The target is a dodecin domain-containing protein from the Terrabacteria group.

Target sequence: MAARRARDGPPHAVRMPARRPKKSITGPIVVRLVEATGDSTKSWDAAVLAAVKAAKVKAPVGVEVGRLWAELDGPKLSRYHASVKVAYQEVQRSSVRASR

Starting minibinder: QADASGNGSVTYKEAAKYFDDPIDKTMVKNAINLVYLMRNGLGAKAKDPRVSKADLRRFLYEKFGPMMSPKMKANLERLFAQ

Co-folded model of the target and the binder:
Amino acid sequence: MAARRARDGPPHAVRMPARRPKKSITGPIVVRLVEATGDSTKSWDAAVLAAVKAAKVKAPVGVEVGRLWAELDGPKLSRYHASVKVAYQEVQRSSVRASR
Amino acid sequence: QADASGNGSVTYKEAAKYFDDPIDKTMVKNAINLVYLMRNGLGAKAKDPRVSKADLRRFLYEKFGPMMSPKMKANLERLFAQ
């Protein structure tokens, strides 16, 4: 017990034998994309952030900004729109054997 | 041109004086904020972000090229020549 932290987990002195893989990543990592749109009356960067929030991914690792456009109100830009693809990592749960 | 200090970077405060049209100013400001966000992460914040001129130029032409007038492009090239 000893100061392992993982907060919960990782034994430092223990060579890989008994860690509980409750957070162990044992399969291949894949990247998935979620498309989303967002808007803001403030700016395109705010619209991008709104779009990322609308994608509802837990731990995004990247964003691709797609189309940007704005509504006009007379001579002013009044509402900014963005589309995005939000990337996140996911472990595919493969048949990597866990210790029994 | 000391603002471009060999590193070829710019902030909106430095860039704004090259544009008179409010829409052009808004477009440049938004582009700078987006470039900063994309380079530094979605949670990054700064009051007057500084971004590479090369990144800004590429972003503006790629994403806003059809919306930029010849006058706006000329002003941008004056900015980037500094």
């Amino acid at each position: 017990m000893a100061a392992r932290r993982a907060r919960d987990g990782p034994p430092h002195a223990v060579r890989m034998p008994a860690r509980r893989p409750k957070k162990s990543i044992t399969g291949p990592i894949v990247v998935r994309l979620v498309e989303a749109t967002g808007d803001s009356t403030k700016s395109w960067d705010a619209a991008v952030l709104a779009a990322v929030k609308a994608a509802k991914v837990k731990a995004p690792v990247g964003v691709e900004v797609g189309r940007l456009w704005a509504e006009l109100d007379g001579p002013k830009l009044s509402r900014y729109h963005a589309s995005v693809k939000v990337a996140y990592q996911e472990v595919q749960r493969s048949s990597v054997r866990a210790s029994r | 041109q000391a603002d471009a200090s060999g590193n070829g970077s710019v902030t909106y405060k430095e860039a704004a004086k090259y544009f008179d049209d409010p829409i052009d100013k808004t477009m440049v400001k938004n582009a700078i904020n987006l470039v900063y966000l994309m380079r530094n992460g979605l949670g990054a914040k700064a009051k007057d972000p500084r971004v590479s001129k090369a990144d800004l130029r590429r972003f503006l032409y790629e994403k806003f090229g059809p919306m930029m007038s010849p006058k706006m492009k000329a002003n941008l090239e004056r900015l980037f020549a500094q």

Every structure and binding effect described here is inferred by computation, not observed in an experiment.

## Variant 1: K13E

Lys13, in the binder's first helix, has no steady contact with the target. Should K13E be considered a predicted downgrade from the starting design, our first baseline? No, it is essentially a lateral move, and the baseline stays. Glu13 makes no steady contact either, which probably explains why reversing the charge matters so little.

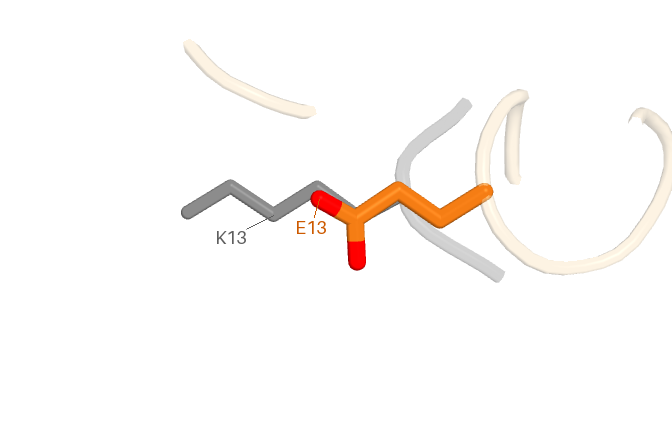
K13E has no target residue near enough to draw; close-ups show old side chains in gray, new ones in orange and target residues in blue. In every panel, a dashed line is a polar contact in that particular model; some don't hold up in repeat predictions, and the text doesn't count them.

## Variant 2: I23L, N33H, L34R

In the binder's second helix, Ile23 touches target Leu77, Asn33 touches Asp45, and Leu34 lies against Trp44, Asp45 and Val48. What is the predicted verdict on I23L, N33H and L34R together? Strongly detrimental. The variant cannot be placed reliably on the target. Forcing a charged arginine against nonpolar Trp44 and Val48 could be costly, but no mutation is tested alone.

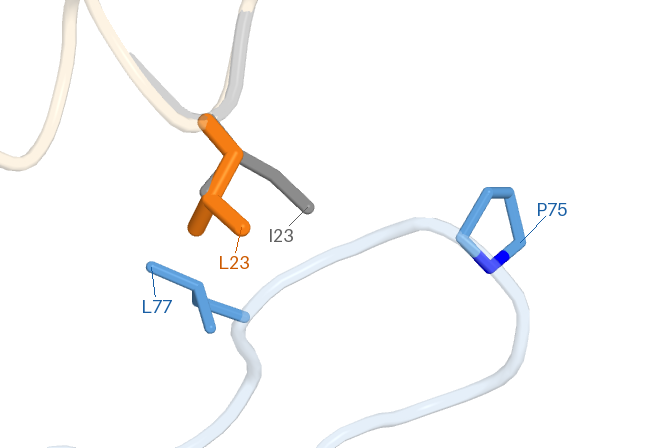
I23L, overlaid on the baseline's pose, near target Pro75 and Leu77.

## Variant 3: N30L

Binder Asn30 rests against target Ser43 and Trp44 and hydrogen-bonds to the Trp44 backbone. Would N30L change predicted binding? Yes, it weakens it, and the pose becomes uncertain. Leucine's side chain cannot form hydrogen bonds, so it probably leaves that backbone group without a partner.

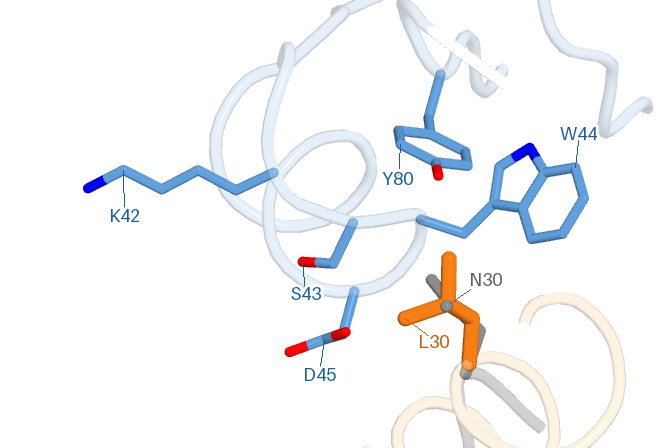
N30L beside target Ser43, Trp44, Asp45 and Tyr80.

## Variant 4: F64R

Phe64, in the binder's third helix, sits against target Trp44 and Leu68. Would the F64R variant be expected to outcompete the baseline? No, plausibly it would lose. No dependable pose emerges. These hydrophobic neighbors likely suit an aromatic ring better than a charged group that prefers water.

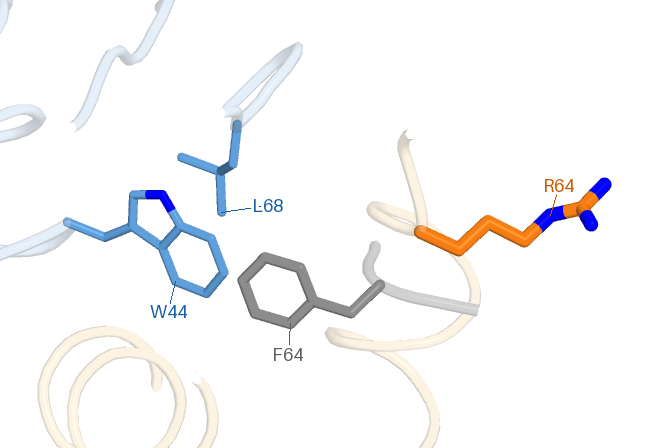
F64R with target Trp44 and Leu68.

## Variant 5: I23E, L37M, K63Q

Binder Ile23 touches target Leu77, Leu37 touches Leu49, and Lys63 hydrogen-bonds to the Val65 backbone. Do I23E, L37M and K63Q leave predicted binding better or worse? Better, and all three enter the baseline.

Glu23 meets target Pro75, Met37 spreads across Asp45, Val48 and Leu49, and Gln63 touches Leu68 while hydrogen-bonding to the backbones of Gly66 and Leu68. Target Tyr80 trades its contact with binder Thr26 for one with Asn30, and binder Asn33 leaves Asp45. The gain cannot be assigned to any one mutation.

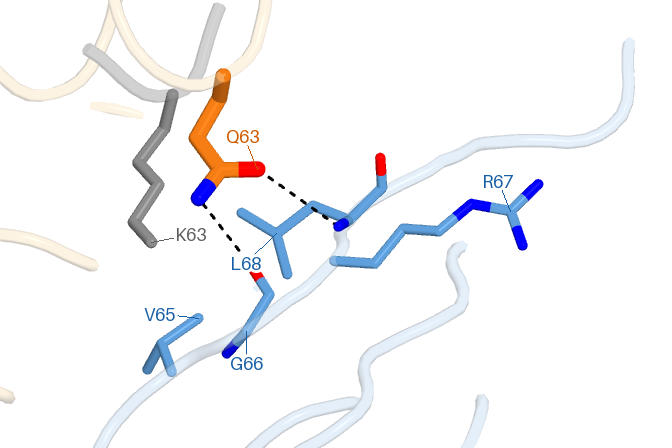
K63Q alongside target Val65, Gly66, Arg67 and Leu68.

## Variant 6: N30S

Binder Asn30 now touches target Ser43, Trp44 and Tyr80, still hydrogen-bonding to the Trp44 backbone. Is N30S a predicted downgrade? No, it is a large upgrade and becomes the baseline.

Ser30 keeps the bond to target Trp44 and adds one to Asp45, which binder Asn33 now hydrogen-bonds to as well. Binder Glu23 shifts from Pro75 to Leu77, Thr26 regains Tyr80, and Met37 leaves Asp45 and Val48. A small hydroxyl side chain probably lets the helix settle while satisfying polar groups that leucine could not.

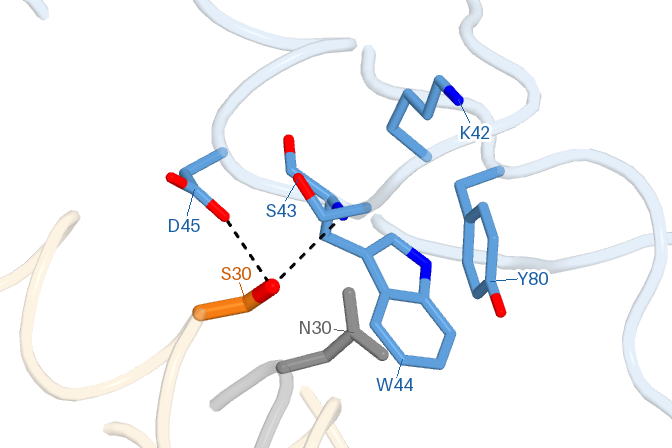
N30S among target Ser43, Trp44, Asp45 and Tyr80.

## Variant 7: N33D, M37L, F59R

Binder Asn33 hydrogen-bonds to target Asp45, Met37 touches Leu49 and Val63, and Phe59 covers Val65 and Leu68. How do the predictions judge N33D, M37L and F59R? As highly detrimental, with no trustworthy pose. Binder Asp33 might repel target Asp45, and Arg59 would bring charge to a hydrophobic patch, but these effects cannot be separated.

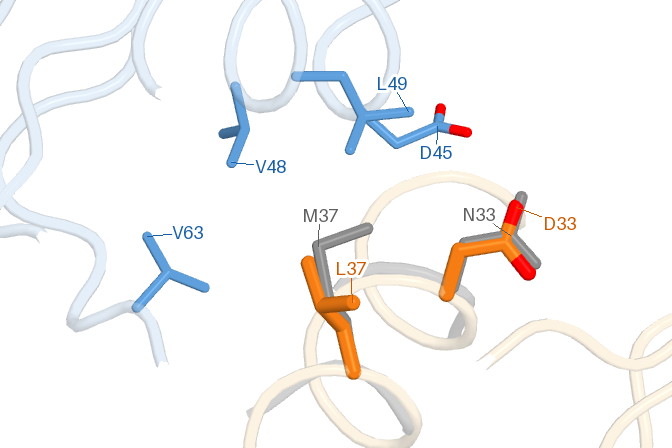
M37L and N33D, overlaid on the baseline's pose, with target Asp45, Val48, Leu49 and Val63.

## Variant 8: Q63K

Binder Gln63 touches target Leu68 and hydrogen-bonds to the Gly66 backbone. Would Q63K make the binder bind any differently in the model? No, essentially no differently, so Gln63 stays. Lys63 bonds to the target's Val65 backbone instead, while binder Leu34 loses Trp44 and Met38 loses Val65. Either long, polar side chain seems able to find a partner along this strand.

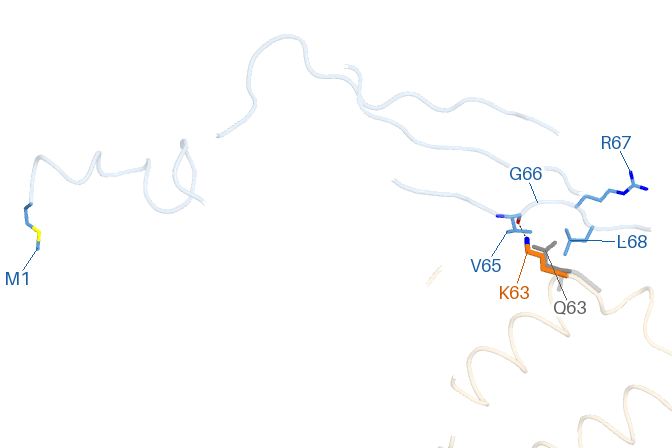
Q63K next to target Val65, Gly66, Arg67 and Leu68.

## Variant 9: S30N, M37I, E62A

Binder Ser30 hydrogen-bonds to target Trp44 and Asp45, Met37 touches Leu49 and Val63, and Glu62 has no steady contact. Would S30N, M37I and E62A be expected to outcompete the baseline? No, plausibly they would lose by a wide margin. The variant's placement is unresolved. Undoing the serine substitution is a likely cause, given its earlier effect alone, though the other mutations may contribute.

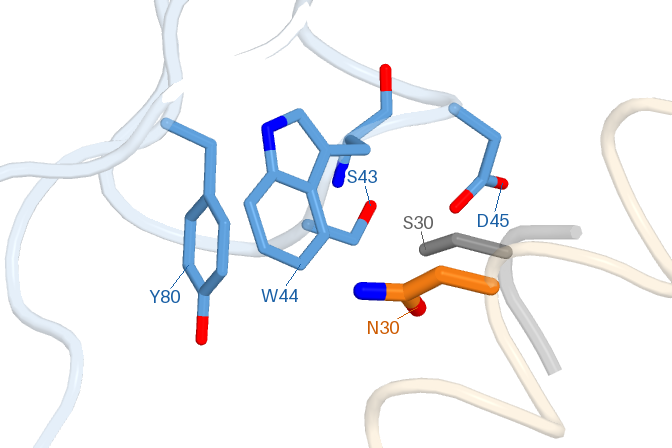
S30N near target Ser43, Trp44, Asp45 and Tyr80.

## Variant 10: L42I

Leu42, in a binder loop, nestles against target Val52 and the stretch from Pro60 to Val63, with a backbone-to-backbone hydrogen bond to Val61. Is predicted binding better or worse with L42I? Neither; it looks about equal, and Leu42 remains. Ile42 loses the interactions with target Val61 but keeps the rest, suggesting that a similarly sized aliphatic residue fills this site adequately.

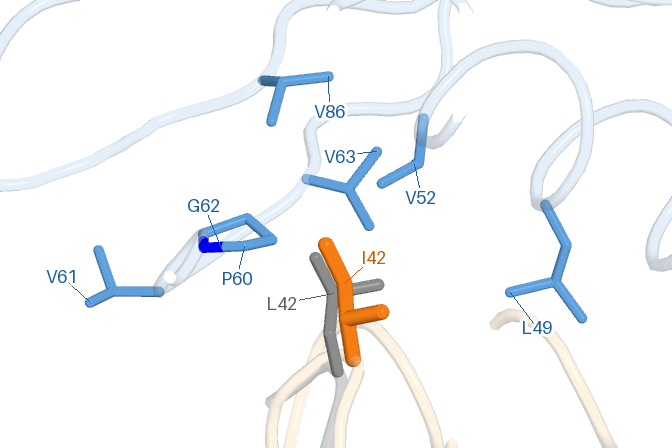
L42I with target Val52, Pro60, Val61, Gly62 and Val63.

## Variant 11: M37L, Q63K

Binder Met37 touches target Leu49 and Val63, while Gln63 touches Leu68 and bonds to the Gly66 backbone. Should M37L with Q63K count as a predicted downgrade? No, an upgrade, and both join the baseline.

Leu37 touches target Leu49, Lys63 bonds to the Val65 backbone, and binder Leu34 loses Trp44. Since Q63K alone was neutral, the gain points to M37L, at least alongside Lys63. The contacts do not explain it. Both positions are back to their starting residues.

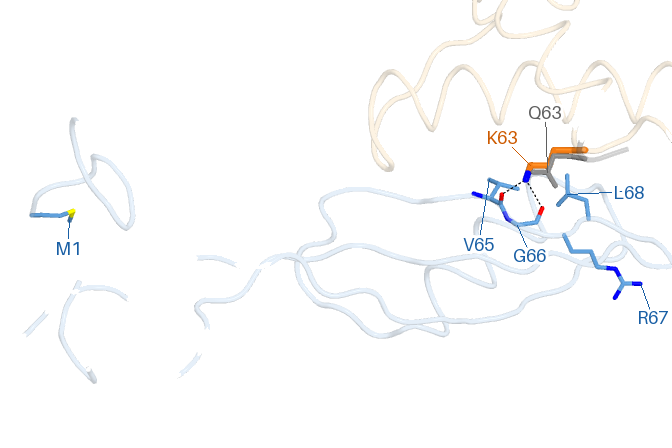
Q63K by target Val65, Gly66, Arg67 and Leu68.

## Variant 12: S30Y, L37I, L42G

Binder Ser30 bonds to target Trp44 and Asp45, Leu37 touches Leu49, and Leu42 contacts Val52, Pro60 and Val63. What is the computed verdict on S30Y, L37I and L42G? Severely detrimental, with no convincing bound arrangement. Tyrosine may crowd the serine site, isoleucine suits helices less well than leucine, and glycine removes the loop's hydrophobic side chain. Any of these could matter.

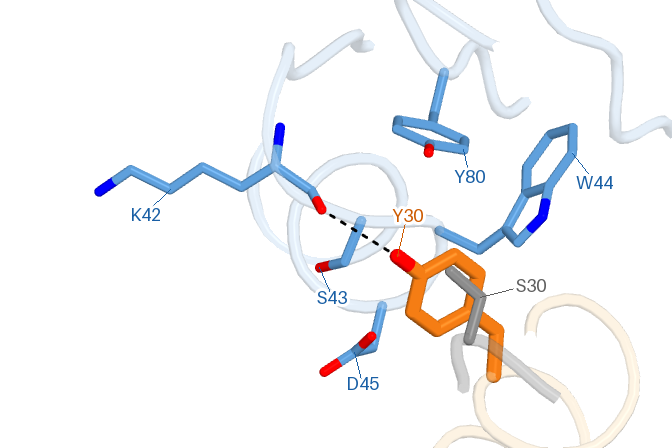
S30Y beside target Ser43, Trp44, Asp45 and Tyr80.

## Variant 13: S30V, L34Q

Binder Ser30 hydrogen-bonds to target Trp44 and Asp45, and Leu34 lies against Asp45 and Val48. Would S30V and L34Q alter predicted binding? Yes, it becomes much weaker, and the pose is unreliable. The pair removes a hydroxyl from a polar site and adds an amide beside nonpolar Val48, so either or both may be mismatched.

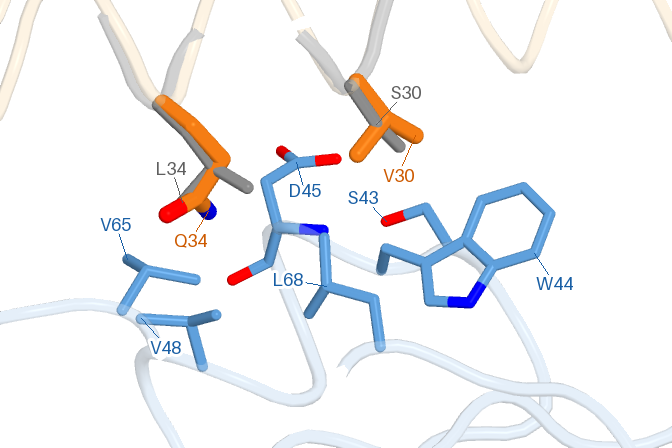
S30V and L34Q, overlaid on the baseline's pose, with target Trp44, Asp45, Val48 and Val65.

## Variant 14: E23W

Binder Glu23 rests on target Leu77. Would the E23W variant be predicted to outcompete the baseline? No, plausibly it would lose. Trp23 touches target Lys76 as well as Leu77, and binder Met27 gains Trp44, so the contacts do not account for the decline. A bulky ring may be less comfortable than glutamate near the positively charged target Lys76.

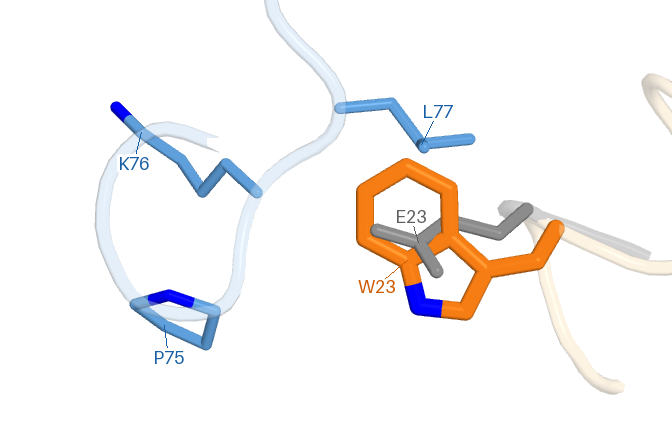
E23W with target Pro75, Lys76 and Leu77.

## Variant 15: M38E

Binder Met38 lies against target Val65. Does M38E leave modelled binding better or worse? Better, and Glu38 is carried forward.

Glu38 touches target Glu64 and Val65 and hydrogen-bonds to the Val65 backbone. Binder Met27 and Leu34 gain Trp44, and Leu34 also reaches Val65, while Leu37 loses Leu49. The carboxylate probably accepts a hydrogen bond from the strand's backbone NH, which appears to outweigh any repulsion from target Glu64.

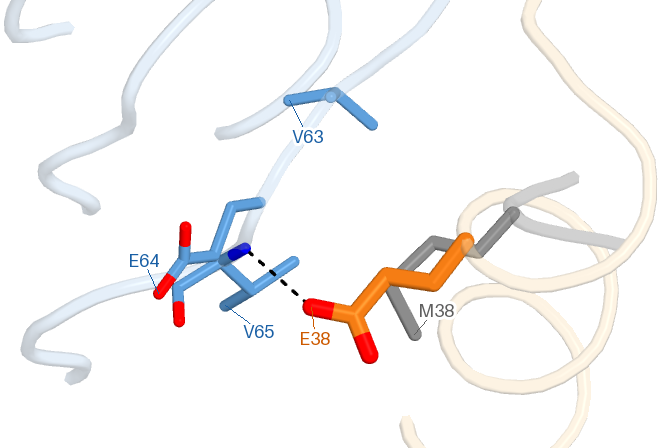
M38E along target Val63, Glu64 and Val65.

## Variant 16: L34Y, K63R, M67F

Binder Leu34 contacts target Trp44, Asp45, Val48 and Val65, Lys63 bonds to the Val65 and Gly66 backbones, and Met67 touches Trp44. Are L34Y, K63R and M67F a predicted downgrade? Yes, a large one, leaving no credible pose. All three side chains grow, and crowding around target Trp44 is a possible cause, though no single mutation can be blamed.

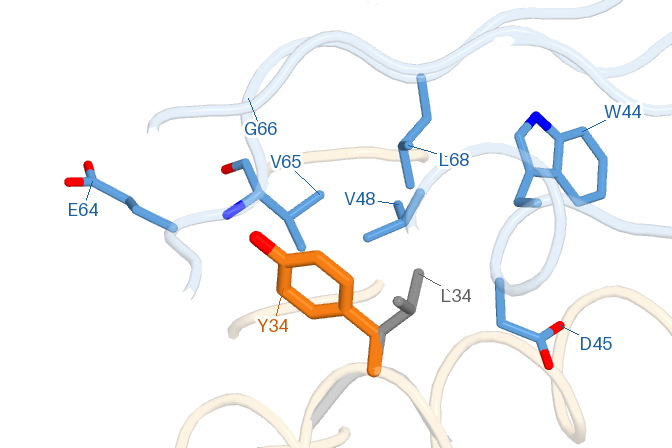
L34Y, overlaid on the baseline's pose, amid target Trp44, Asp45, Val48 and Val65.

## Variant 17: N33H, L37F, L42F

Binder Asn33 hydrogen-bonds to target Asp45, Leu37 touches Val63, and Leu42 sits against Val52 and Pro60 through Val63. What verdict do the predictions give N33H, L37F and L42F? Strongly detrimental.

His33 touches target Asp45 without the hydrogen bond, and Phe37 moves to Leu49. Phe42 touches Leu49, Val52 and Val63 but loses Pro60 through Gly62, including the backbone bond to Val61. The rings may be too bulky to let the loop sit closely, though the lost Asp45 bond could also matter.

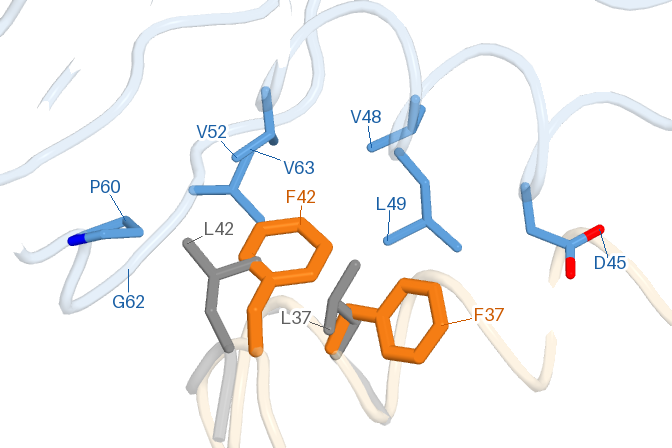
L42F and L37F near target Leu49, Val52, Pro60 and Val63.

## Variant 18: N33S, L34K, E38Q

Binder Asn33 bonds to target Asp45, Leu34 contacts Trp44, Asp45, Val48 and Val65, and Glu38 bonds to the Val65 backbone. Would N33S, L34K and E38Q shift predicted binding? Yes, it is far weaker, and the binder's position is left in doubt. Lysine in the largely hydrophobic site at position 34 is a suspect, but both accompanying mutations alter hydrogen-bonding residues too.

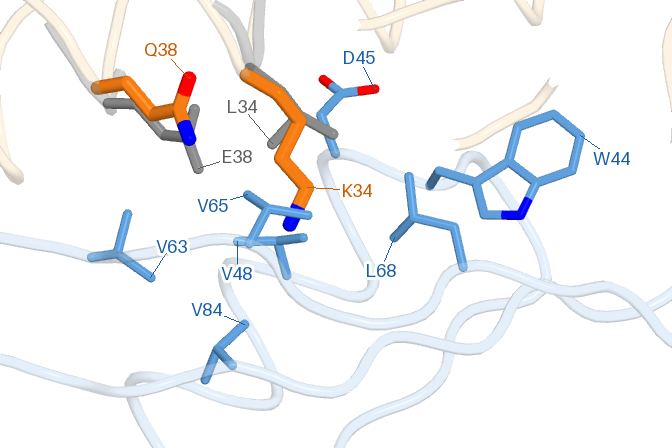
L34K and E38Q, overlaid on the baseline's pose, with target Trp44, Val48, Val63 and Val65.

## Variant 19: E38K, G41P

Binder Glu38 touches target Glu64 and bonds to the Val65 backbone, while Gly41 in the loop only grazes Val61. Would E38K with G41P be expected to outcompete the baseline? No, plausibly it would lose.

Lys38 merely brushes target Val63 and Val65, and Pro41 has no steady contact. Binder Leu34 loses Trp44 and Val65, and Leu42 loses Val52. Lysine cannot accept the backbone hydrogen bond, and proline may distort the loop, so both could contribute.

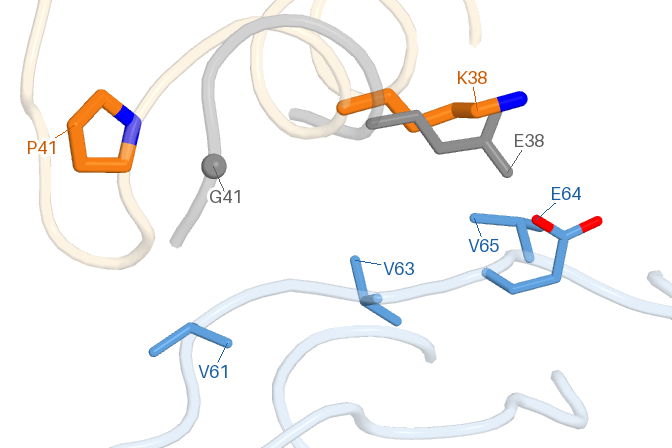
E38K and G41P beside target Val61, Val63, Glu64 and Val65.

## What this target wants

The best design is variant 15, which differs from the start by I23E, N30S and M38E. It has a confidently modelled interface and is predicted to bind far better than the starting binder.

Final sequence: QADASGNGSVTYKEAAKYFDDPEDKTMVKSAINLVYLERNGLGAKAKDPRVSKADLRRFLYEKFGPMMSPKMKANLERLFAQ

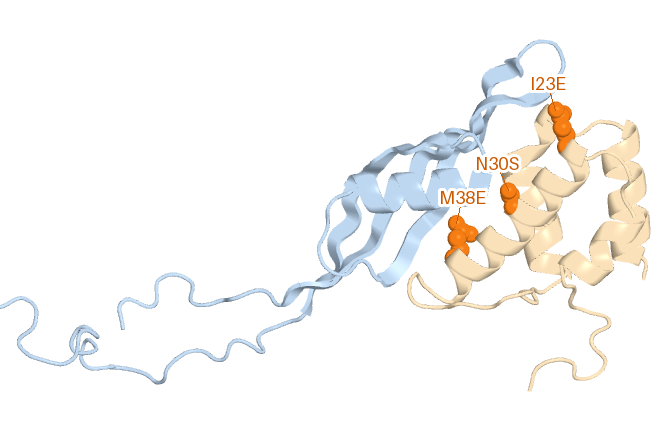
The final complex, with the target pale blue, the binder pale orange and side chains that differ from the start as orange spheres.

The predictions favor a hydrophobic core with precisely placed hydrogen bonds. Binder Thr26, Met27, Leu34, Phe64 and Met67 gather around target Trp44, while Phe59 covers Val65 and Leu68. Near target Val52 and Val63, medium aliphatic side chains are preferred: leucine at binder position 37, and leucine or isoleucine at 42.

The clearest polar preferences, each isolated by a single mutation, are a small serine at binder position 30 for target Trp44 and Asp45, and glutamate at 38 for the Val65 backbone. Binder Asn33 also bonds to Asp45, and lysine or glutamine at 63 reaches the backbone around Gly66. Binder Glu23 bonds to the target's Leu77 backbone in the final model, though its advantage over isoleucine is never isolated.

The predictions argue directly against tryptophan at binder position 23, leucine at 30 and arginine at 64. More tentatively, since the evidence comes from combined mutations, they disfavor polar or bulky residues at 34, aromatic rings at 37 and 42, and charges that would repel target Asp45 or intrude on its hydrophobic patches.